Mutations in a nanobody designed against a Nocardia PemK/MazF family toxin

The target was a type II toxin-antitoxin system PemK/MazF family toxin from Nocardia.

Target sequence: MTPKQGQIWTSTSRLTNETTRVAIVDSDLIAQARQRVIVAPVRPIREVPTALQLLTATAPDGQAVAIYDLVIVAKDTLTEHVGDLSSDALEQVKVALRARFDL

Starting nanobody, numbered sequentially rather than by an antibody scheme: QVQLVESGGGMVQPGGSLRLSCAASGFTDKAFLMSWVRRAPGKGPEWVSTILGKTGKTYYADSVKGRFTISRDNAKNTLYLQMNSLKPEDTALYYCARQTRSGSSGSLSVYWGQGTQVTVSS

The two are predicted to dock like this:
Amino acid sequence: MTPKQGQIWTSTSRLTNETTRVAIVDSDLIAQARQRVIVAPVRPIREVPTALQLLTATAPDGQAVAIYDLVIVAKDTLTEHVGDLSSDALEQVKVALRARFDL
Amino acid sequence: QVQLVESGGGMVQPGGSLRLSCAASGFTDKAFLMSWVRRAPGKGPEWVSTILGKTGKTYYADSVKGRFTISRDNAKNTLYLQMNSLKPEDTALYYCARQTRSGSSGSLSVYWGQGTQVTVSS
């Protein structure tokens, strides 16, 4: 399966064996063409620092997409497609990216 | 002392209009972004709209597109939300929020207003 922008996946670190949830941030073209993709952690809202609350997007089940904390991962660490961001959440991702990069 | 103060809420019939204001005072740094967020009774916070500080580009939740317009007046340091074609589903406490730097420390910070109530009811 090829990850697509706005999908939520589980990711398992090769170094720690920890499994986390991430949202795919890269465009579908990049995610298809490259072996590594830019993702953002999906974490409980209570774990988002108050100073960074507006650099997030809403995720299901009381979670947030942490655009302030972008990571690059190998696609083969993405183990299961577990959900999708809503269209509103994807708009929030775009807003947070533009704010983060001063665009 | 920095402060955000919302106003303009009230009771209105379905199909009516309201204009919310959010007056900012005491800020020395530009906002990276400003947003409207609402909380309906018994529900968690819901993002409504954002305006970017540098470009002024605007974004809207699907549920309000075409009905709500976010804008700002930099001379008055005030954010607005024009709400048209109001529905009962829009009933909520509306907050403005500002992502910026803290004045003295320079760290990123978010500031919230105390909210203004909008009630849409027959």
């Amino acid at each position: 399966m090829t990850p697509k922008q706005g999908q939520i996946w589980t990711s398992t670190s090769r170094l720690t064996n920890e499994t986390t949830r991430v949202a795919i941030v890269d465009s579908d073209l990049i995610a298809q063409a490259r072996q590594r993709v830019i993702v953002a952690p999906v974490r409980p809202i209570r774990e988002v620092p108050t100073a960074l609350q507006l650099l997030t997007a809403t995720a299901p089940d009381g979670q947030a997409v942490a655009i302030y904390d972008l990571v690059i991962v190998a696609k083969d660490t993405l183990t299961e497609h577990v959900g999708d961001l809503s269209s509103d959440a994807l708009e929030q991702v775009k807003v947070a990216l533009r704010a983060r990069f001063d665009l | 002392q920095v402060q955000l103060v919302e106003s303009g809420g009230g009771m209105v019939q379905p199909g009516g209009s309201l204009r919310l204001s959010c007056a900012a005072s005491g800020f020395t740094d530009k906002a990276f972004l400003m947003s409207w967020v609402r909380r309906a009774p018994g529900k968690g916070p819901e993002w409504v709209s954002t305006i970017l500080g540098k470009t002024g580009k605007t974004y809207y939740a699907d549920s309000v597109k075409g009905r709500f317009t976010i804008s700002r007046d930099n001379a008055k340091n005030t954010l607005y939300l024009q709400m048209n074609s109001l529905k009962p589903e829009d009933t909520a406490l509306y907050y403005c929020a500002r992502q910026t730097r803290s004045g003295s420390s320079g760290s990123l910070s978010v500031y919230w207003g105390q909210g203004t109530q909008v009630t849409v009811s027959s």

All structures and binding effects were predicted by a model, and experiments might show otherwise.

The L33F/K57R/V110D mutant was a poorer predicted binder than the starting design, which remained the reference. The nanobody adopted a different pose, with its residue 33 moving from target L54 to target L52 and L55. Binder R57 hydrogen-bonded to the backbone of target L103 but kept a positive charge beside target R98, while binder D110 lost the valine's packing against target A51 and L54.

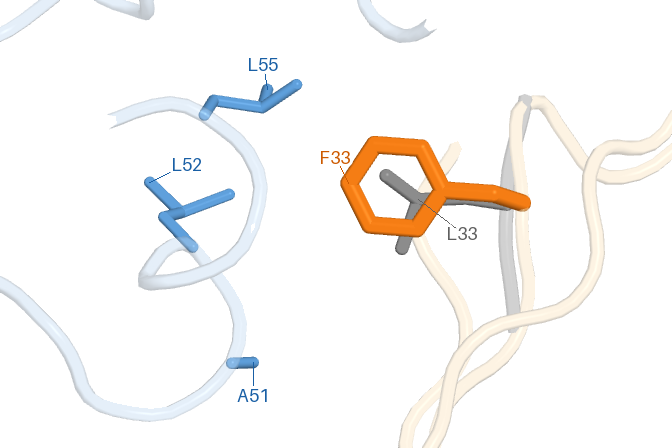
L33F near target A51, L52 and L55, with the old binder laid onto the new pose (old side chain gray, new orange, target blue). The close-ups each come from a single predicted structure, whose polar contacts are dashed; the text follows the consensus of the predictions, so the two can differ.

K57E/Q99L improved predicted binding and became the reference. In CDR2, E57 replaced a like-charge pairing with a salt bridge to target R98. In CDR3, L99 gave up a hydrogen bond to the backbone of target A51 but lay against both L54 and L55 of that hydrophobic target loop. Either change could have outweighed the loss of the salt bridge between binder K54 and target D102.

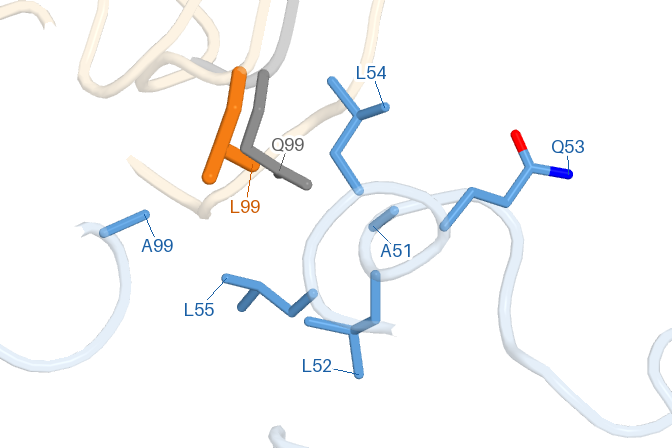
Q99L with target A51, L52, Q53, L54 and L55.

F32K/K54Y/S109F was predicted to weaken binding greatly and was discarded. Binder K32 exchanged packing on target D102 for a salt bridge, whereas binder Y54 lost the lysine's hydrogen bond to the D102 backbone and its contact with target L103. Binder residue 109 stayed peripheral. The new charge pair apparently did not repay these losses.

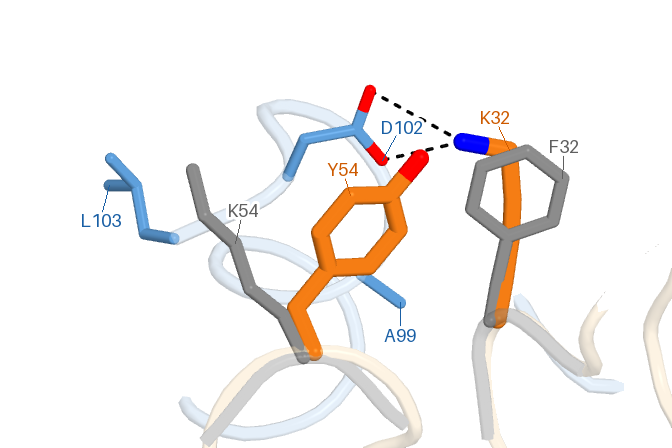
K54Y and F32K with target A99, D102 and L103.

T55R/E57W/A97D was predicted to be highly damaging. Binder W57 rested against target R98 without the salt bridge, and binder R55 found no stable partner. Binder D97 placed a carboxylate against target L54, probably a costly setting for a charge.

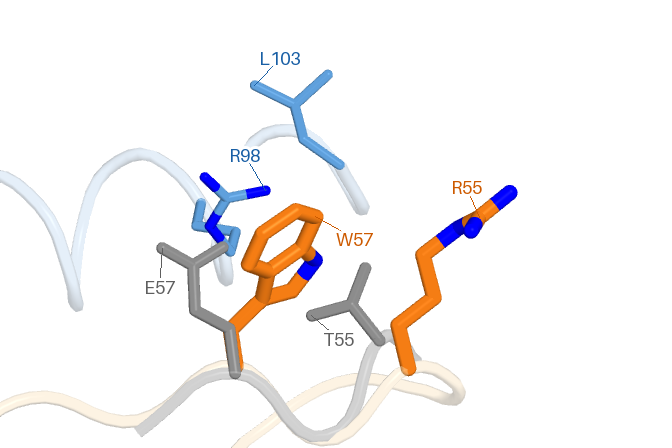
E57W and T55R with target R98 and L103.

L52I/E57F/A97M sharply reduced predicted binding, and the complex could not be modelled reliably. The mutations removed the acid paired with target R98, reshaped a leucine touching that arginine and enlarged the alanine facing target L54. Their separate effects were unknown.

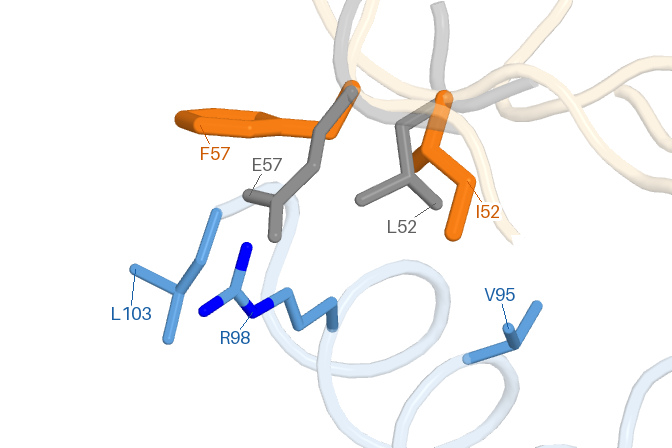
L52I and E57F laid onto the earlier design's pose, with target V95, R98 and L103.

L52F/E57D/Y59H was predicted to strengthen binding and became the reference, retaining L99. All three CDR2 side chains faced a target helix. Binder F52 covered target V95, R98 and A99, where leucine had reached only R98. The shorter binder D57 kept the salt bridge and also packed against that arginine. Binder H59 preserved the tyrosine's contacts with target K94, V95 and R98, adding packing and a hydrogen bond to target E91.

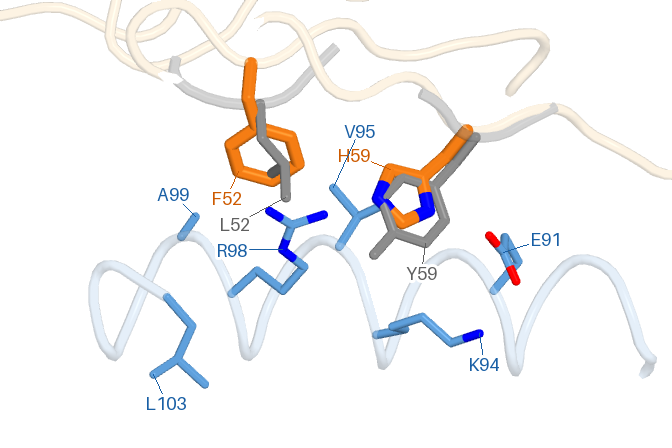
Y59H and L52F with target E91, K94, V95, R98 and A99.

F52L/H59Y left predicted binding essentially unchanged, and the reference was kept. These reversions gave up the added helix contacts, while binder K30 and F32 gained contacts with target D102. Because this mutant differed from the previous reference only by E57D, the aspartate probably supplied much of the preceding gain.

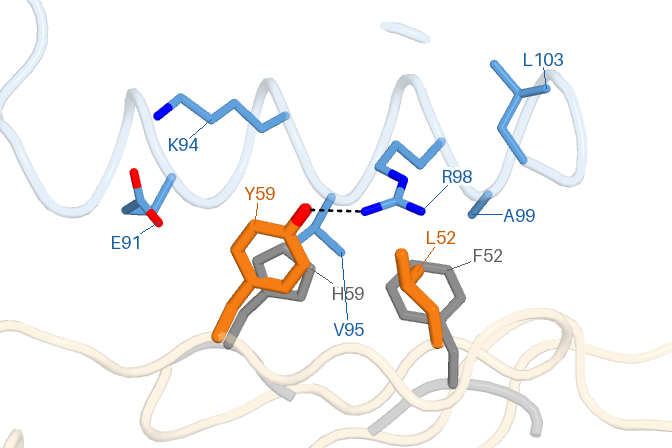
H59Y and F52L with target E91, K94, V95, R98 and A99.

L33Q/T55Q/A97V was a much poorer predicted binder, with no dependable placement on the target. In the reference, binder L33 and A97 both touched target L54, while binder T55 only grazed target R98. Added polarity or bulk around the target leucine may have been responsible.

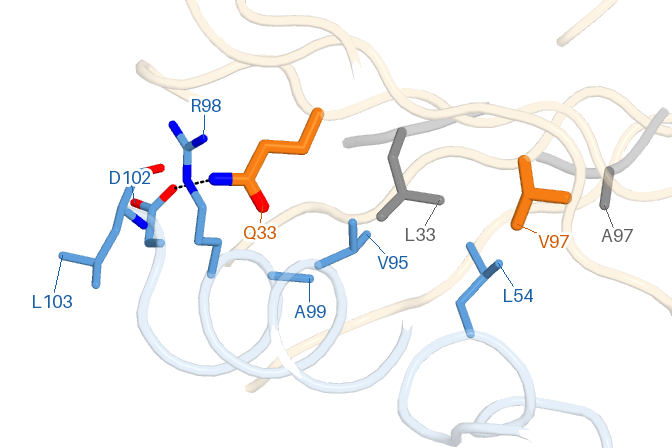
L33Q and A97V with target L54, V95, R98 and A99.

T50W/H59W/V110Y was predicted to be very harmful and left the binding mode uncertain. Binder T50 and H59 had both contacted target V95, and binder V110 had met target A51 and L54. Three larger aromatic side chains plausibly crowded these sites.

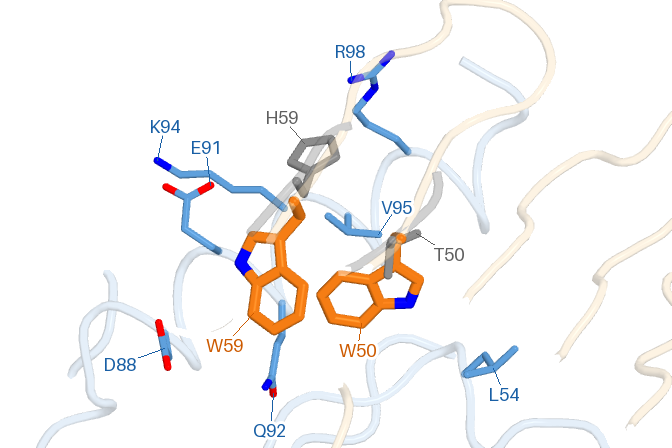
H59W and T50W with target L54, E91, K94, V95 and R98.

Predicted binding fell steeply with F52Y/H59F/L99V, for which no reliable complex emerged. Binder F59 could not form the histidine's hydrogen bonds to target E91 and R98, and binder Y52 added a hydroxyl near nonpolar target V95 and A99. Binder V99 shortened a side chain already only brushing the target loop. Any of these might have contributed.

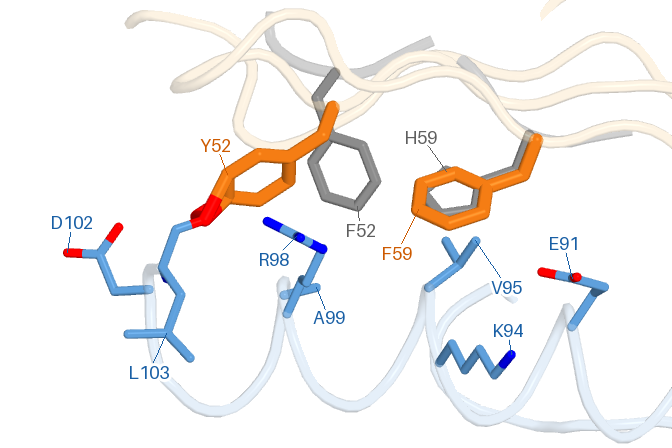
H59F and F52Y with target E91, K94, V95, R98 and A99.

F52L/D57R/V110D was predicted to be severely damaging, and its pose was unresolved. Since F52L had been tolerated alongside H59Y, the charge changes were likelier causes. Binder R57 would confront target R98 with a like charge, and binder D110 replaced a nonpolar contact with target A51 and L54.

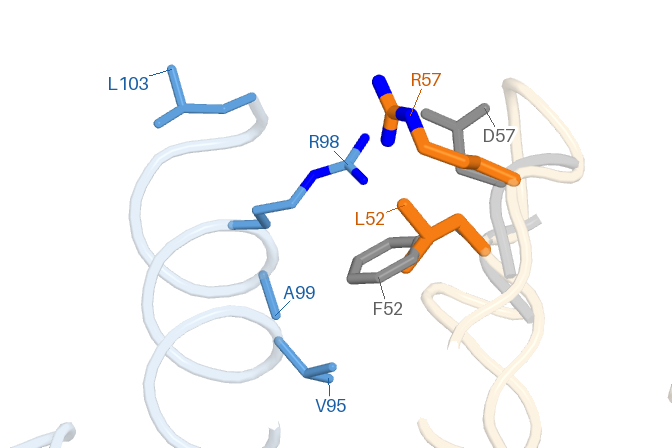
F52L and D57R laid onto the earlier design's pose, with target V95, R98 and A99.

S35W/H59F/V110Y greatly reduced predicted binding and gave no trustworthy structure. Binder S35 and V110 had both been near target L54, where large rings might not fit. H59F again removed the binder's hydrogen-bonding group for target E91 and R98.

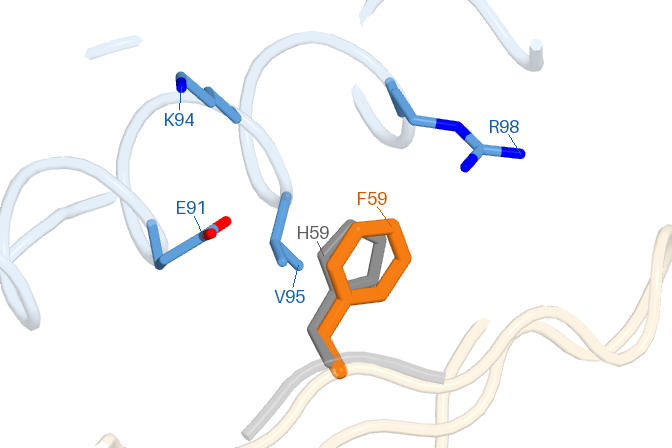
H59F with target E91, K94, V95 and R98.

F52L/V110E was predicted to be tolerated, with no clear gain, and was not carried forward. Binder L52 lost contact with target V95. Binder E110 lay along target A51 to L54 and hydrogen-bonded to the backbone of target L52, Q53 and L54, although binder W112 lost its hydrogen bond to Q53. An acid was thus accommodated at position 110, perhaps because glutamate could reach backbone groups that aspartate could not.

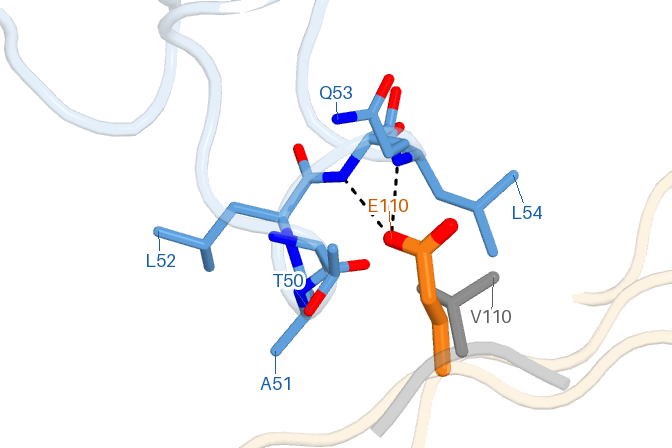
V110E with target T50, A51, L52, Q53 and L54.

T50D/L99V was a far poorer predicted binder and could not be positioned with confidence. Binder T50 had packed against target V95, so aspartate may have buried an unpaired charge there. Shortening binder L99 may also have loosened its light contact with the target loop.

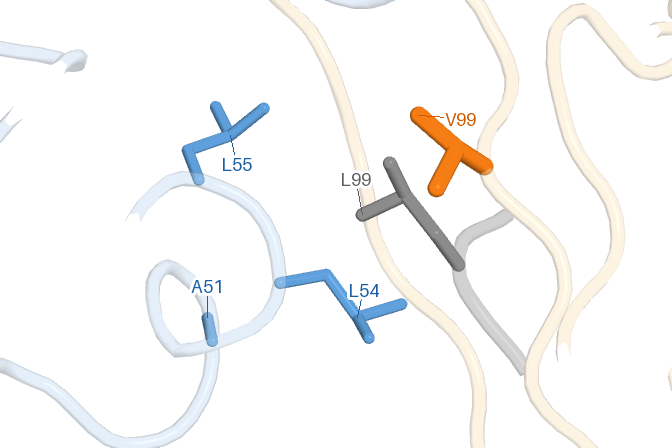
L99V with target A51, L54 and L55.

D57E/R98Y/L108Y was predicted to weaken binding. Binder E57 kept both the packing and the salt bridge with target R98, but binder H59 lost its hydrogen bond to that arginine. Binder residues 98 and 108 remained marginal to the interface. The result fitted a preference for aspartate at position 57 without isolating it.

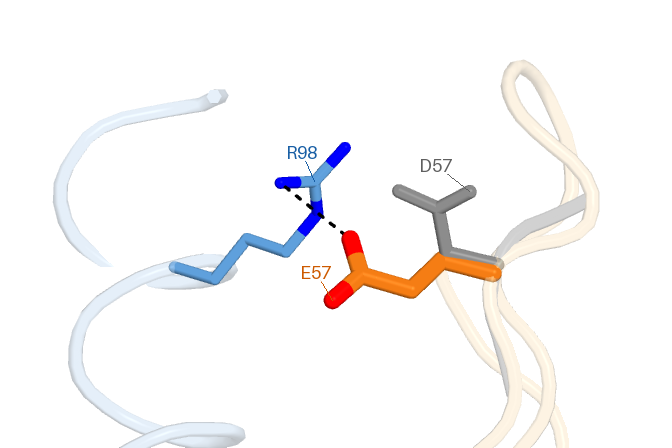
D57E with target R98.

F52H/L108T was predicted to be strongly harmful. Binder H52 touched target R98 but no longer V95 or A99, and binder H59 lost its hydrogen bond to R98. Binder T108 lost slight contacts with target L52 and L55. Leucine at binder position 52 had been tolerated with equally limited packing, so histidine's polarity or the change at 108 seemed a likelier cause.

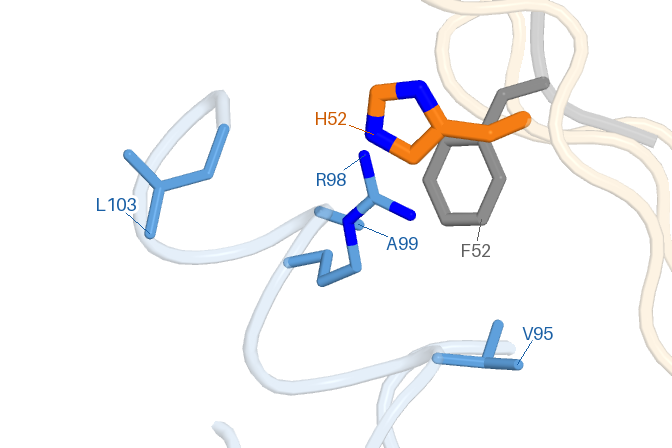
F52H with target V95, R98, A99 and L103.

With L33M/D57R/H59Y, predicted binding was much reduced. Binder M33 still packed against target L54, and binder Y59 kept a hydrogen bond to target R98 while losing target E91. Binder R57 turned the salt bridge into a like-charge pairing, probably the main penalty, although binder V110 and W112 also lost contacts with the target loop.

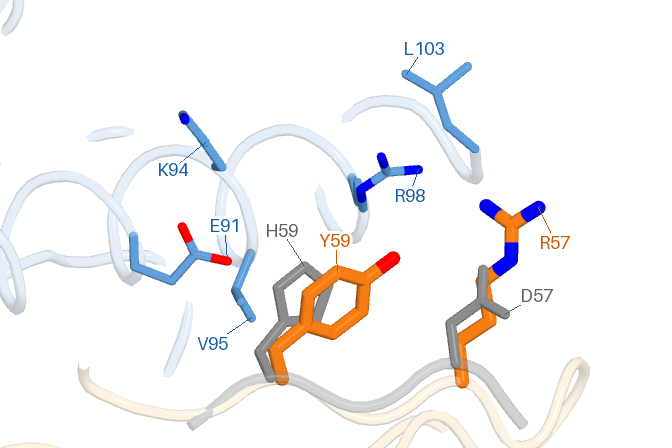
H59Y and D57R with target E91, K94, V95 and R98.

L33H/L108I was predicted to weaken binding substantially. Binder residue 33 moved from target L54 to target A99, and binder I108 met target R100 instead of the loop. Binder F52 and D57 each lost some packing on the target helix. New hydrogen bonds from binder K54 and T55 apparently did not compensate.

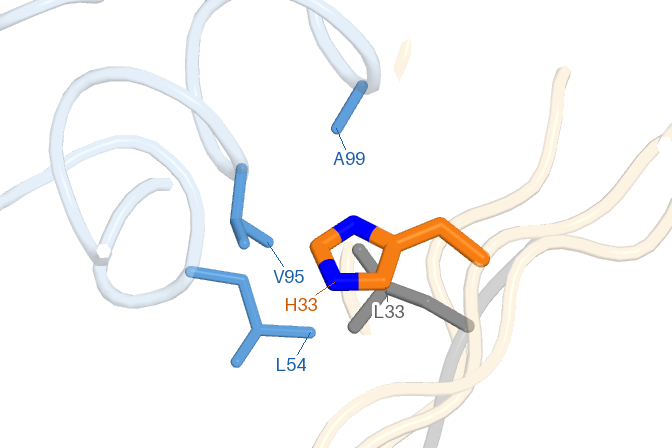
L33H with target L54, V95 and A99.

The best design overall was the reference established by L52F/E57D/Y59H. It differed from the start by L52F, K57D, Y59H and Q99L, and was a far better predicted binder with a confidently modelled interface.

Final sequence: QVQLVESGGGMVQPGGSLRLSCAASGFTDKAFLMSWVRRAPGKGPEWVSTIFGKTGDTHYADSVKGRFTISRDNAKNTLYLQMNSLKPEDTALYYCARLTRSGSSGSLSVYWGQGTQVTVSS

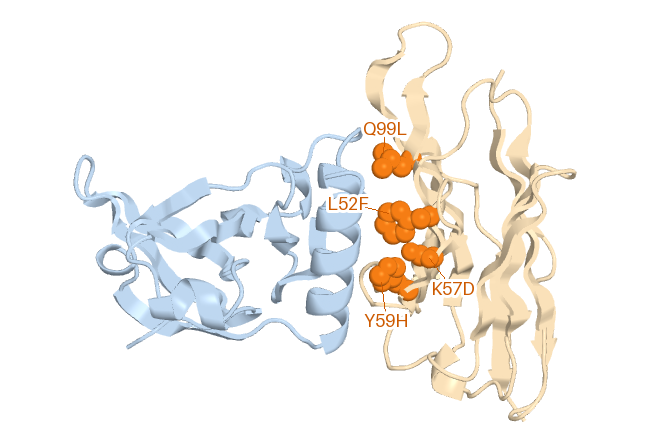
The final complex, with the target pale blue, the binder pale orange and side chains differing from the start as orange spheres.

The predictions favored a binder that engaged both the target helix around V95 and R98 and the target loop around L54. The clearest preference was for an acid at binder position 57, probably best as aspartate, opposite target R98. Beside it, they favored nonpolar phenylalanine or leucine at binder position 52, hydrogen-bonding histidine or tyrosine at 59, and the small, uncharged T50. Framework W47 and D62 also contacted the target helix but were never varied. Against the loop, the best design used binder L33, A97, V110 and W112, with L99 nearby, and glutamate was a tolerated alternative at 110. The predictions disfavored basic or aromatic residues at binder position 57, polar replacements at 33 and 52, phenylalanine at 59, added bulk or charge at 50 and 97, and aspartate or tyrosine at 110. Because every mutant combined several mutations, these preferences remained inferences.